The target is an iron-sulfur cluster assembly accessory protein from Actinomycetes.

Target sequence: MTDTLTHGLEITEAAKAELRRHIESADLSDLAEGEKLRLRVEVKVGGCAGFQYLPFVLTPELREDDLVKDFDGVEVVVDGMSAPFINGATFDFVDTFQKRSFEIDNPNSQGTCACGSSFN

Starting binder: SRRVYLPPYIFRENMERSIDMLRRAARAAEAGDPDSPDALSPAQVRQVIENMIENIEEQREFLRFLLAEAAQ

All structures and binding effects here are computed, and only experiments could confirm them.

## Step 1: Two swaps in helix 2

What do E58D and F62L do to the starting binder?

Prediction: Computed binding goes up. Binder Leu62 rests against target Pro55, whereas Phe62 had no lasting contact. Position 58 has none with either side chain. The added nonpolar contact may explain the gain, though the swaps are not tested separately. Both enter the template, the best design so far.

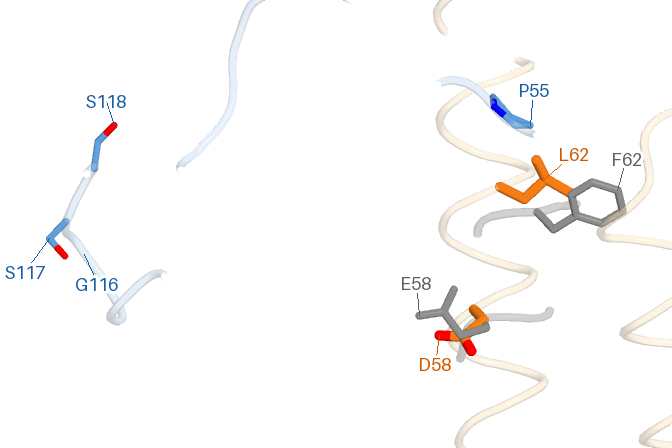
F62L and E58D near target Pro55 and Ser118, with old side chains gray, new ones orange and target residues blue. In every panel, a dashed line is a polar contact in that particular model; a bond that most other predictions lack is treated as absent in the text.

## Step 2: Arg2 and Asn14

How does the template respond to R2Q with N14M?

Prediction: The pair is predicted to be strongly deleterious. In the template, Arg2 forms a salt bridge with target Asp30, and Asn14 hydrogen-bonds to the backbone of target Arg100. Neither replacement can make the same bond, but the variant cannot be placed reliably, so its contacts are unknown.

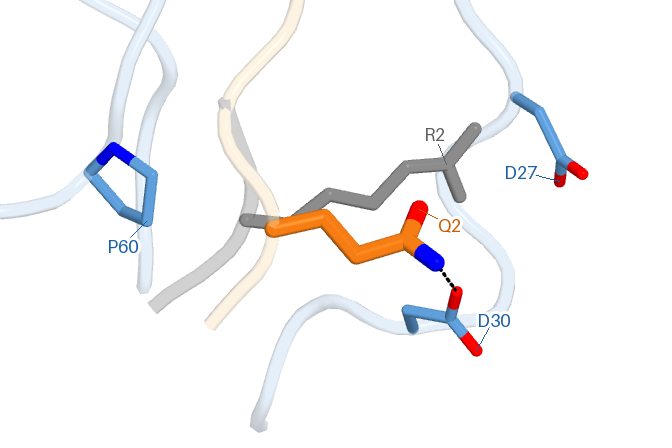
R2Q beside target Asp27, Asp30 and Pro60.

## Step 3: A proline in helix 1

What happens with P7Q alone?

Prediction: The modelled interaction gets stronger. Binder Pro7 only grazed target Pro55 and Phe56, and Gln7 has no steady partner. Elsewhere, binder Ile10 gains contact with target Phe93, while binder Asn51 loses a hydrogen bond to target Gln98. Removing the rigid proline may let the helix settle differently. The template takes P7Q.

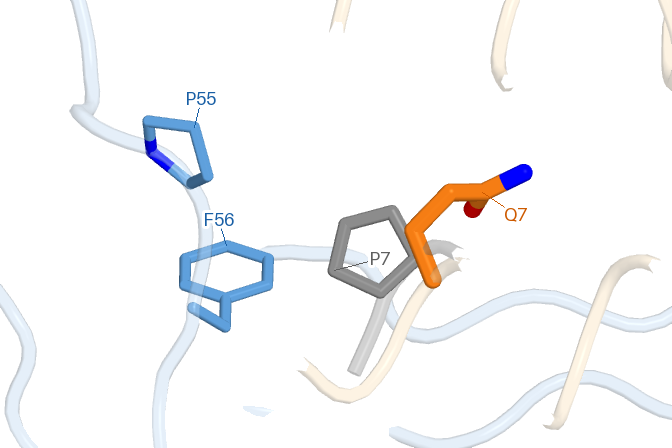
P7Q next to target Pro55 and Phe56.

## Step 4: An amide at position 10

What does I10N change?

Prediction: Computed binding goes down. Binder Ile10 lay against target Phe93 and Phe102, whereas Asn10 leaves those rings and touches target Arg100. A small polar amide is probably a poor match for this aromatic patch, and Ile10 stays.

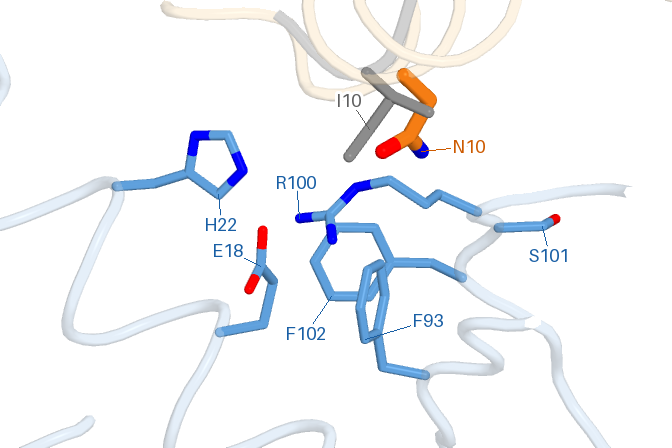
I10N among target Phe93, Arg100 and Phe102.

## Step 5: The N-terminus and helix 1

How do S1R, P8M, I10M and M21L fare together?

Prediction: The set is predicted to be neutral. Binder Met10 keeps the contacts with target Phe93 and Phe102 and adds Arg100, while binder Leu21 takes over from methionine against target Phe97. Neither Arg1 nor Met8 engages the target steadily. Exchanging hydrophobic side chains seems tolerable here, but the template is unchanged.

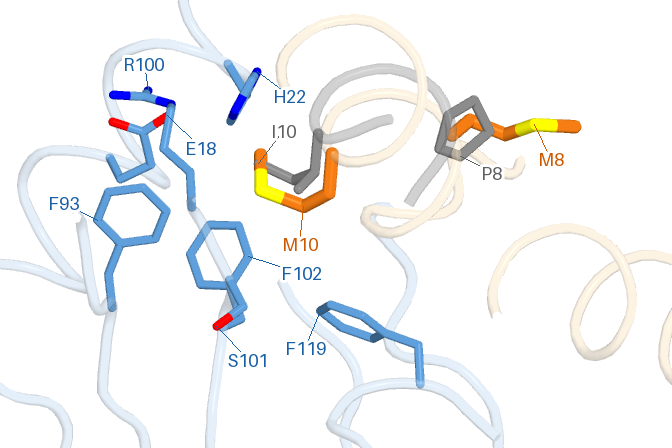
I10M and P8M with target Phe93, Arg100, Phe102 and Phe119.

## Step 6: A ring at position 2

Does R2F shift the balance?

Prediction: Computed binding stays about level. Binder Phe2 gives up arginine's salt bridge to target Asp30 and instead nestles against target Asp30, Leu31, Leu37 and Pro60. Its backbone still bonds to target Thr59. The new packing may offset the lost charge pair. Arg2 remains in the template.

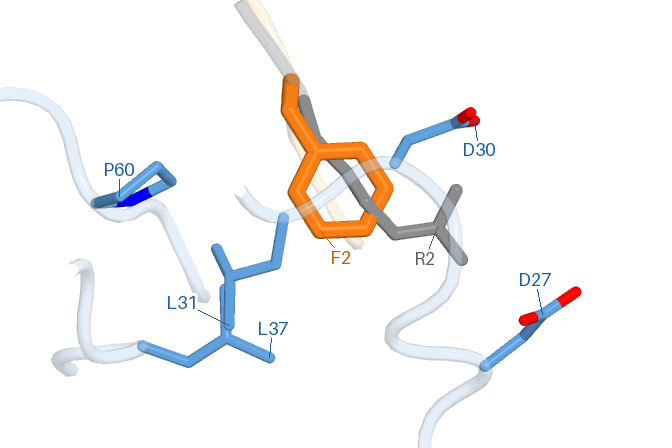
R2F with target Asp30, Leu31, Leu37 and Pro60.

## Step 7: From position 2 to position 18

What comes of combining R2I, Q7P, I10M and S18N?

Prediction: This variant comes out far behind in the prediction and is dropped. Binder Ile2 loses the salt bridge to target Asp30 and meets target Pro60. Binder Pro7 just brushes target Phe56, and binder Met10 keeps its aromatic neighbors. Binder Asn18 adds a hydrogen bond to the backbone of target Gln98, where serine had no steady contact. Undoing P7Q probably contributes, but the contacts do not explain so large a fall.

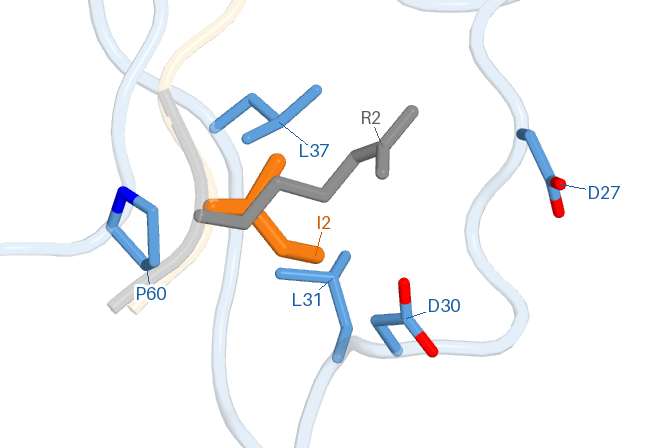
R2I near target Asp30, Leu37 and Pro60.

## Step 8: Branching at position 21

What is the effect of M21I?

Prediction: The modelled interaction is about as strong as before. Binder Met21 leans on target Phe97, which the shorter Ile21 scarcely reaches. That contact appears to contribute little, and the swap is not kept.

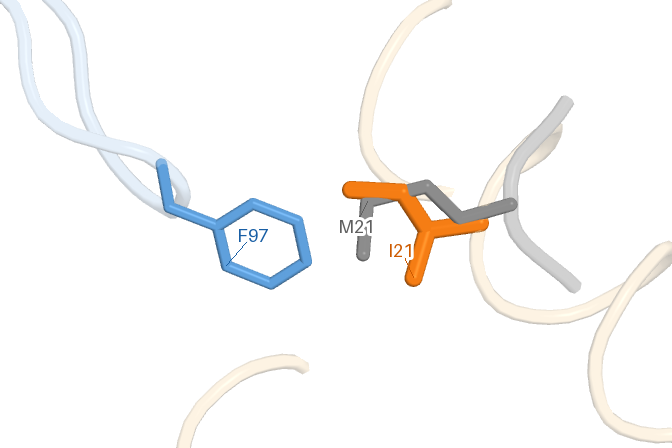
M21I beside target Phe97.

## Step 9: A charge at position 51

How does N51D compare with the template?

Prediction: The two finish roughly even in the prediction. Binder Asn51 touches target Gln98 and hydrogen-bonds to its backbone. Asp51, which lacks the amide donor, only skims that residue. The bond seems dispensable, though the template retains Asn51.

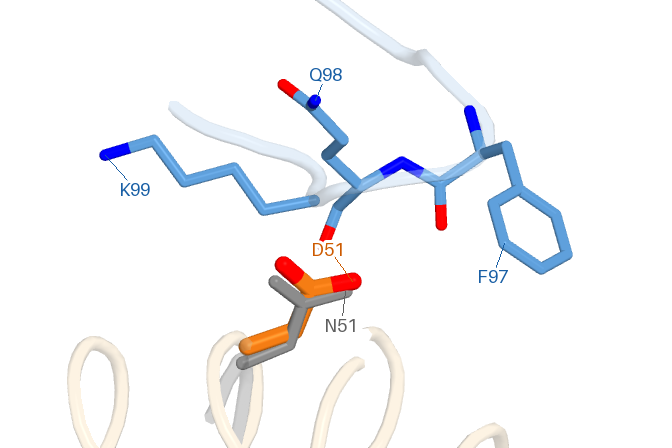
N51D with target Phe97, Gln98 and Lys99.

## Step 10: More bulk at position 48

Where does V48Y leave the design?

Prediction: Computed binding hardly moves. Binder Val48 was at the edge of contact with target Phe97, while Tyr48 presses against both Phe97 and Gln98 of the target. Extra packing on this loop apparently buys little, so Val48 stays.

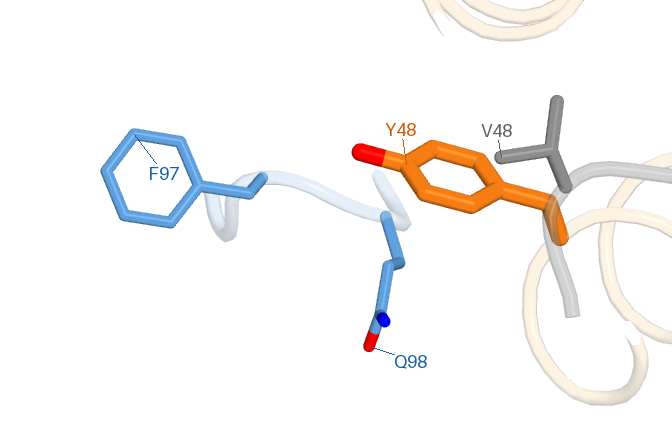
V48Y next to target Phe97 and Gln98.

## Step 11: Moving an arginine

What if R2P, V4R, M21I and A43E arrive together?

Prediction: Their net effect is predicted to be neutral. The salt bridge to target Asp30 passes from binder position 2 to Arg4, which also touches target Leu37 and bonds to the backbone of target Asp27. Binder Pro2 sits against target Asp30, Leu31 and Pro60. Both positions keep their backbone hydrogen bonds, which may explain their tolerance. Binder Ile21 loosens the contact with target Phe97, and binder Glu43 has no steady partner. Nothing carries forward.

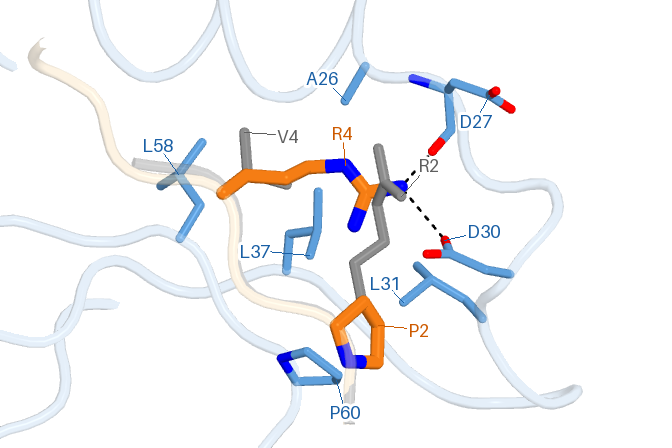
R2P and V4R along target Asp27, Asp30, Leu37 and Pro60.

## Step 12: Positions 4, 6, 9 and 63

What do V4I, L6M, Y9V and L63R do as a group?

Prediction: They are predicted to stabilize the complex greatly. Binder Ile4 reaches target Leu37 while keeping its backbone bond to target Leu58. Binder Met6 retains leucine's contacts with target His22, Leu58 and Phe102 and gains Leu19. It lets go of target Phe56, whose backbone now bonds to binder Gln7, and binder Asn14 gains a hydrogen bond to target Arg100.

Binder Val9 touches target His22 as tyrosine did, and position 63 stays out of steady contact. A snugger hydrophobic fit is a plausible cause, but no single swap can be credited. All four enter the template.

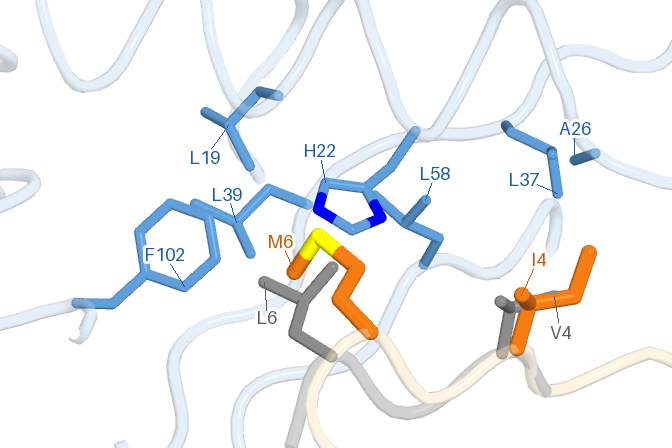
L6M and V4I among target Leu19, His22, Leu37, Leu58 and Phe102.

## Step 13: An amide in each helix

How does the new template take I10Q and E61N?

Prediction: The modelled interaction gets weaker. Binder Gln10 still meets target Phe102 but loses His22. Binder Asn61 gives up glutamate's contact with target Phe119 and only grazes target Cys115. Hydrogen bonds recently gained by binder Gln7 and Asn14 also disappear. As with I10N, polarity at position 10 may be the problem, although E61N could share the blame. Both are discarded.

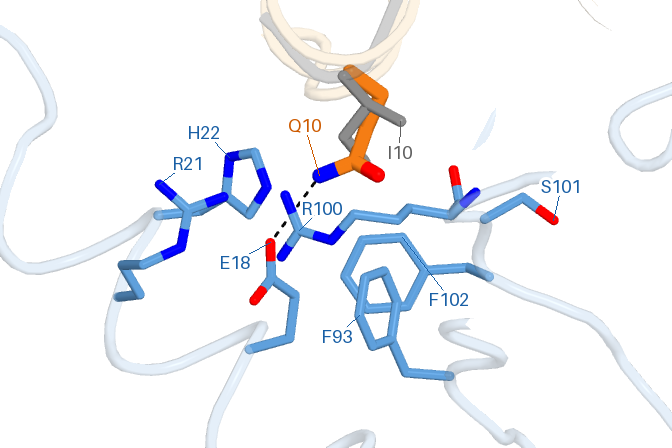
I10Q with target His22, Phe93 and Phe102.

## Step 14: The opening loop and helix 2

What follows from S1R, I4R, Q44E and L62F?

Prediction: Computed binding is essentially unchanged. Binder Arg4 again pairs with target Asp30 and preserves the contact with target Leu37. Binder position 62 trades target Pro55 for Phe119, binder Glu44 stays on target Phe97, and Arg1 finds no lasting partner. Losses elsewhere, including the backbone bond from binder Arg2 to target Thr59, may cancel the gains. The template stands.

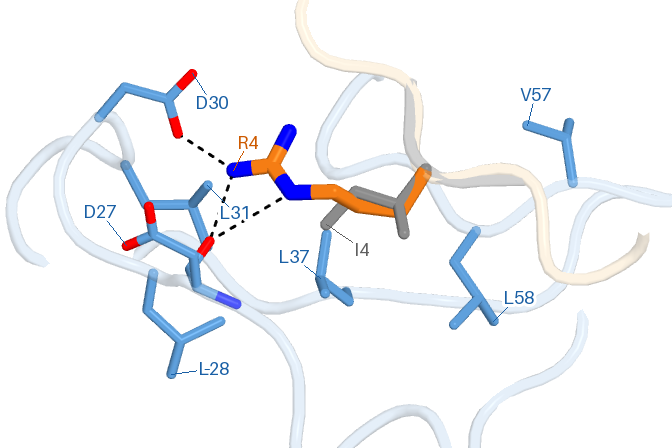
I4R near target Asp27, Asp30, Leu37 and Leu58.

## Step 15: Swaps in both helices

How do M6S, Q7D, E13Y and N51M play out?

Prediction: The combination is predicted to destabilize the complex severely. No dependable arrangement emerges, so only the template's contacts offer clues. Serine is probably too small to replace binder Met6 among the target's hydrophobic residues, and tyrosine cannot reproduce the salt bridges from binder Glu13 to target Arg21 and Arg100. Hydrogen bonds from binder Gln7 and Asn51 to the target backbone are also at risk. None of the swaps is kept.

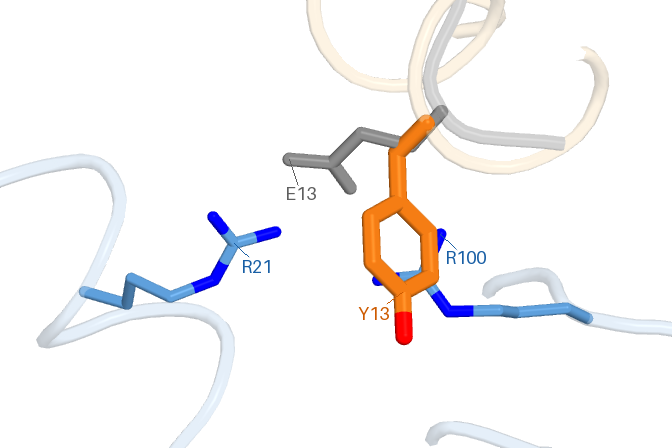
E13Y, laid onto the template's pose, beside target Arg21 and Arg100.

## Step 16: Glutamine at position 6

What does M6Q do on its own?

Prediction: It comes out behind in the prediction. Binder Gln6 hydrogen-bonds to target His22 and still touches target Leu58 and Phe102, but no longer Leu19. Binder Gln7 also loses its bond to target Phe56. Glutamine is close to methionine in size, so the likely cost is placing a polar group in a largely nonpolar pocket. Met6 stays.

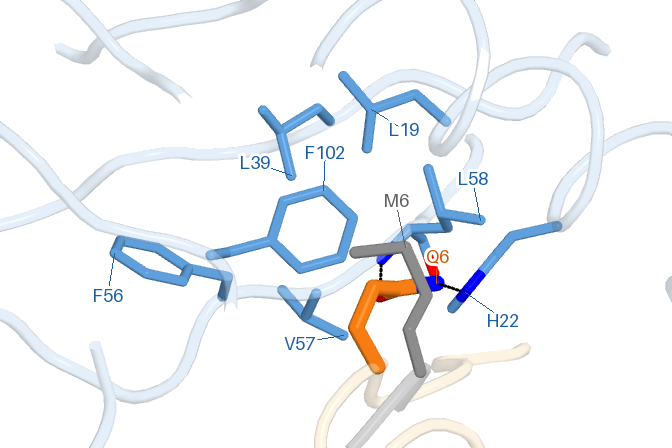
M6Q among target Leu19, His22, Leu58 and Phe102.

## Step 17: Three aromatics and an alanine

What results from Y5F, N14Y, Q44A and F65Y?

Prediction: Computed binding drops sharply. Binder Tyr14 loses asparagine's hydrogen bonds to target Arg100, spreading along target Phe97 to Arg100 and bonding to the backbone of Phe97 and Gln98. Binder Ala44 and Gln47 lose touch with target Phe97, and binder Gln7 loses its bond to target Phe56. Binder Phe5 and Tyr65 keep the old contacts, with Tyr65 adding target Leu54. N14Y is a plausible culprit, since N14M also accompanied a large loss, but neither is tested alone. The set is rejected.

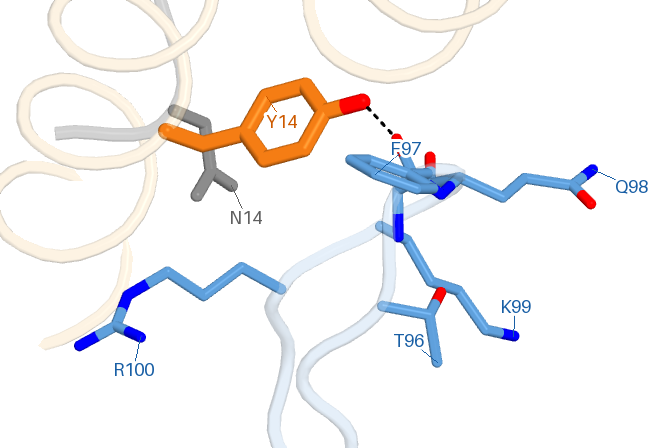
N14Y against target Phe97, Gln98, Lys99 and Arg100.

## The resulting design

The best design is the template from step 12, which comes out far ahead of the start in the prediction. It carries V4I, L6M, P7Q, Y9V, E58D, F62L and L63R, and its interface is modelled with confidence.

Final binder: SRRIYMQPVIFRENMERSIDMLRRAARAAEAGDPDSPDALSPAQVRQVIENMIENIEDQRELRRFLLAEAAQ

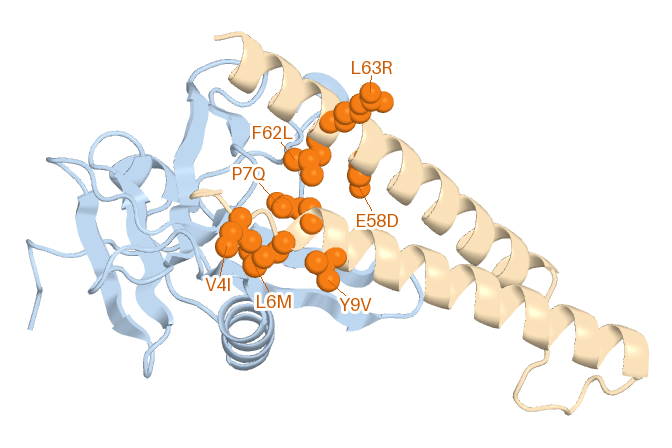
The final complex, with the target pale blue, the binder pale orange and side chains that differ from the start as orange spheres.

## What this target wants

The predictions favor hydrophobic side chains at binder positions 6 and 10: methionine among target Leu19, His22, Leu58 and Phe102, and isoleucine against target His22 and Phe102. They also favor glutamine over proline at position 7.

On the less direct evidence of combined swaps, they favor keeping binder Glu13 for its salt bridges to target Arg21 and Arg100, and the compact Asn14 for its hydrogen bonds to target Arg100. Binder positions 2 and 4 bond through their backbones to target Thr59 and Leu58 and accept varied side chains. Binder Tyr5, Leu62 and Phe65 cover target Pro55, while single swaps at binder positions 21, 48 and 51, around target Phe97 and Gln98, make little predicted difference.

The changes to avoid, according to these predictions, are polar side chains at binder positions 6 and 10, proline at 7 and, more tentatively, extra bulk at 14 or loss of the negative charge at 13.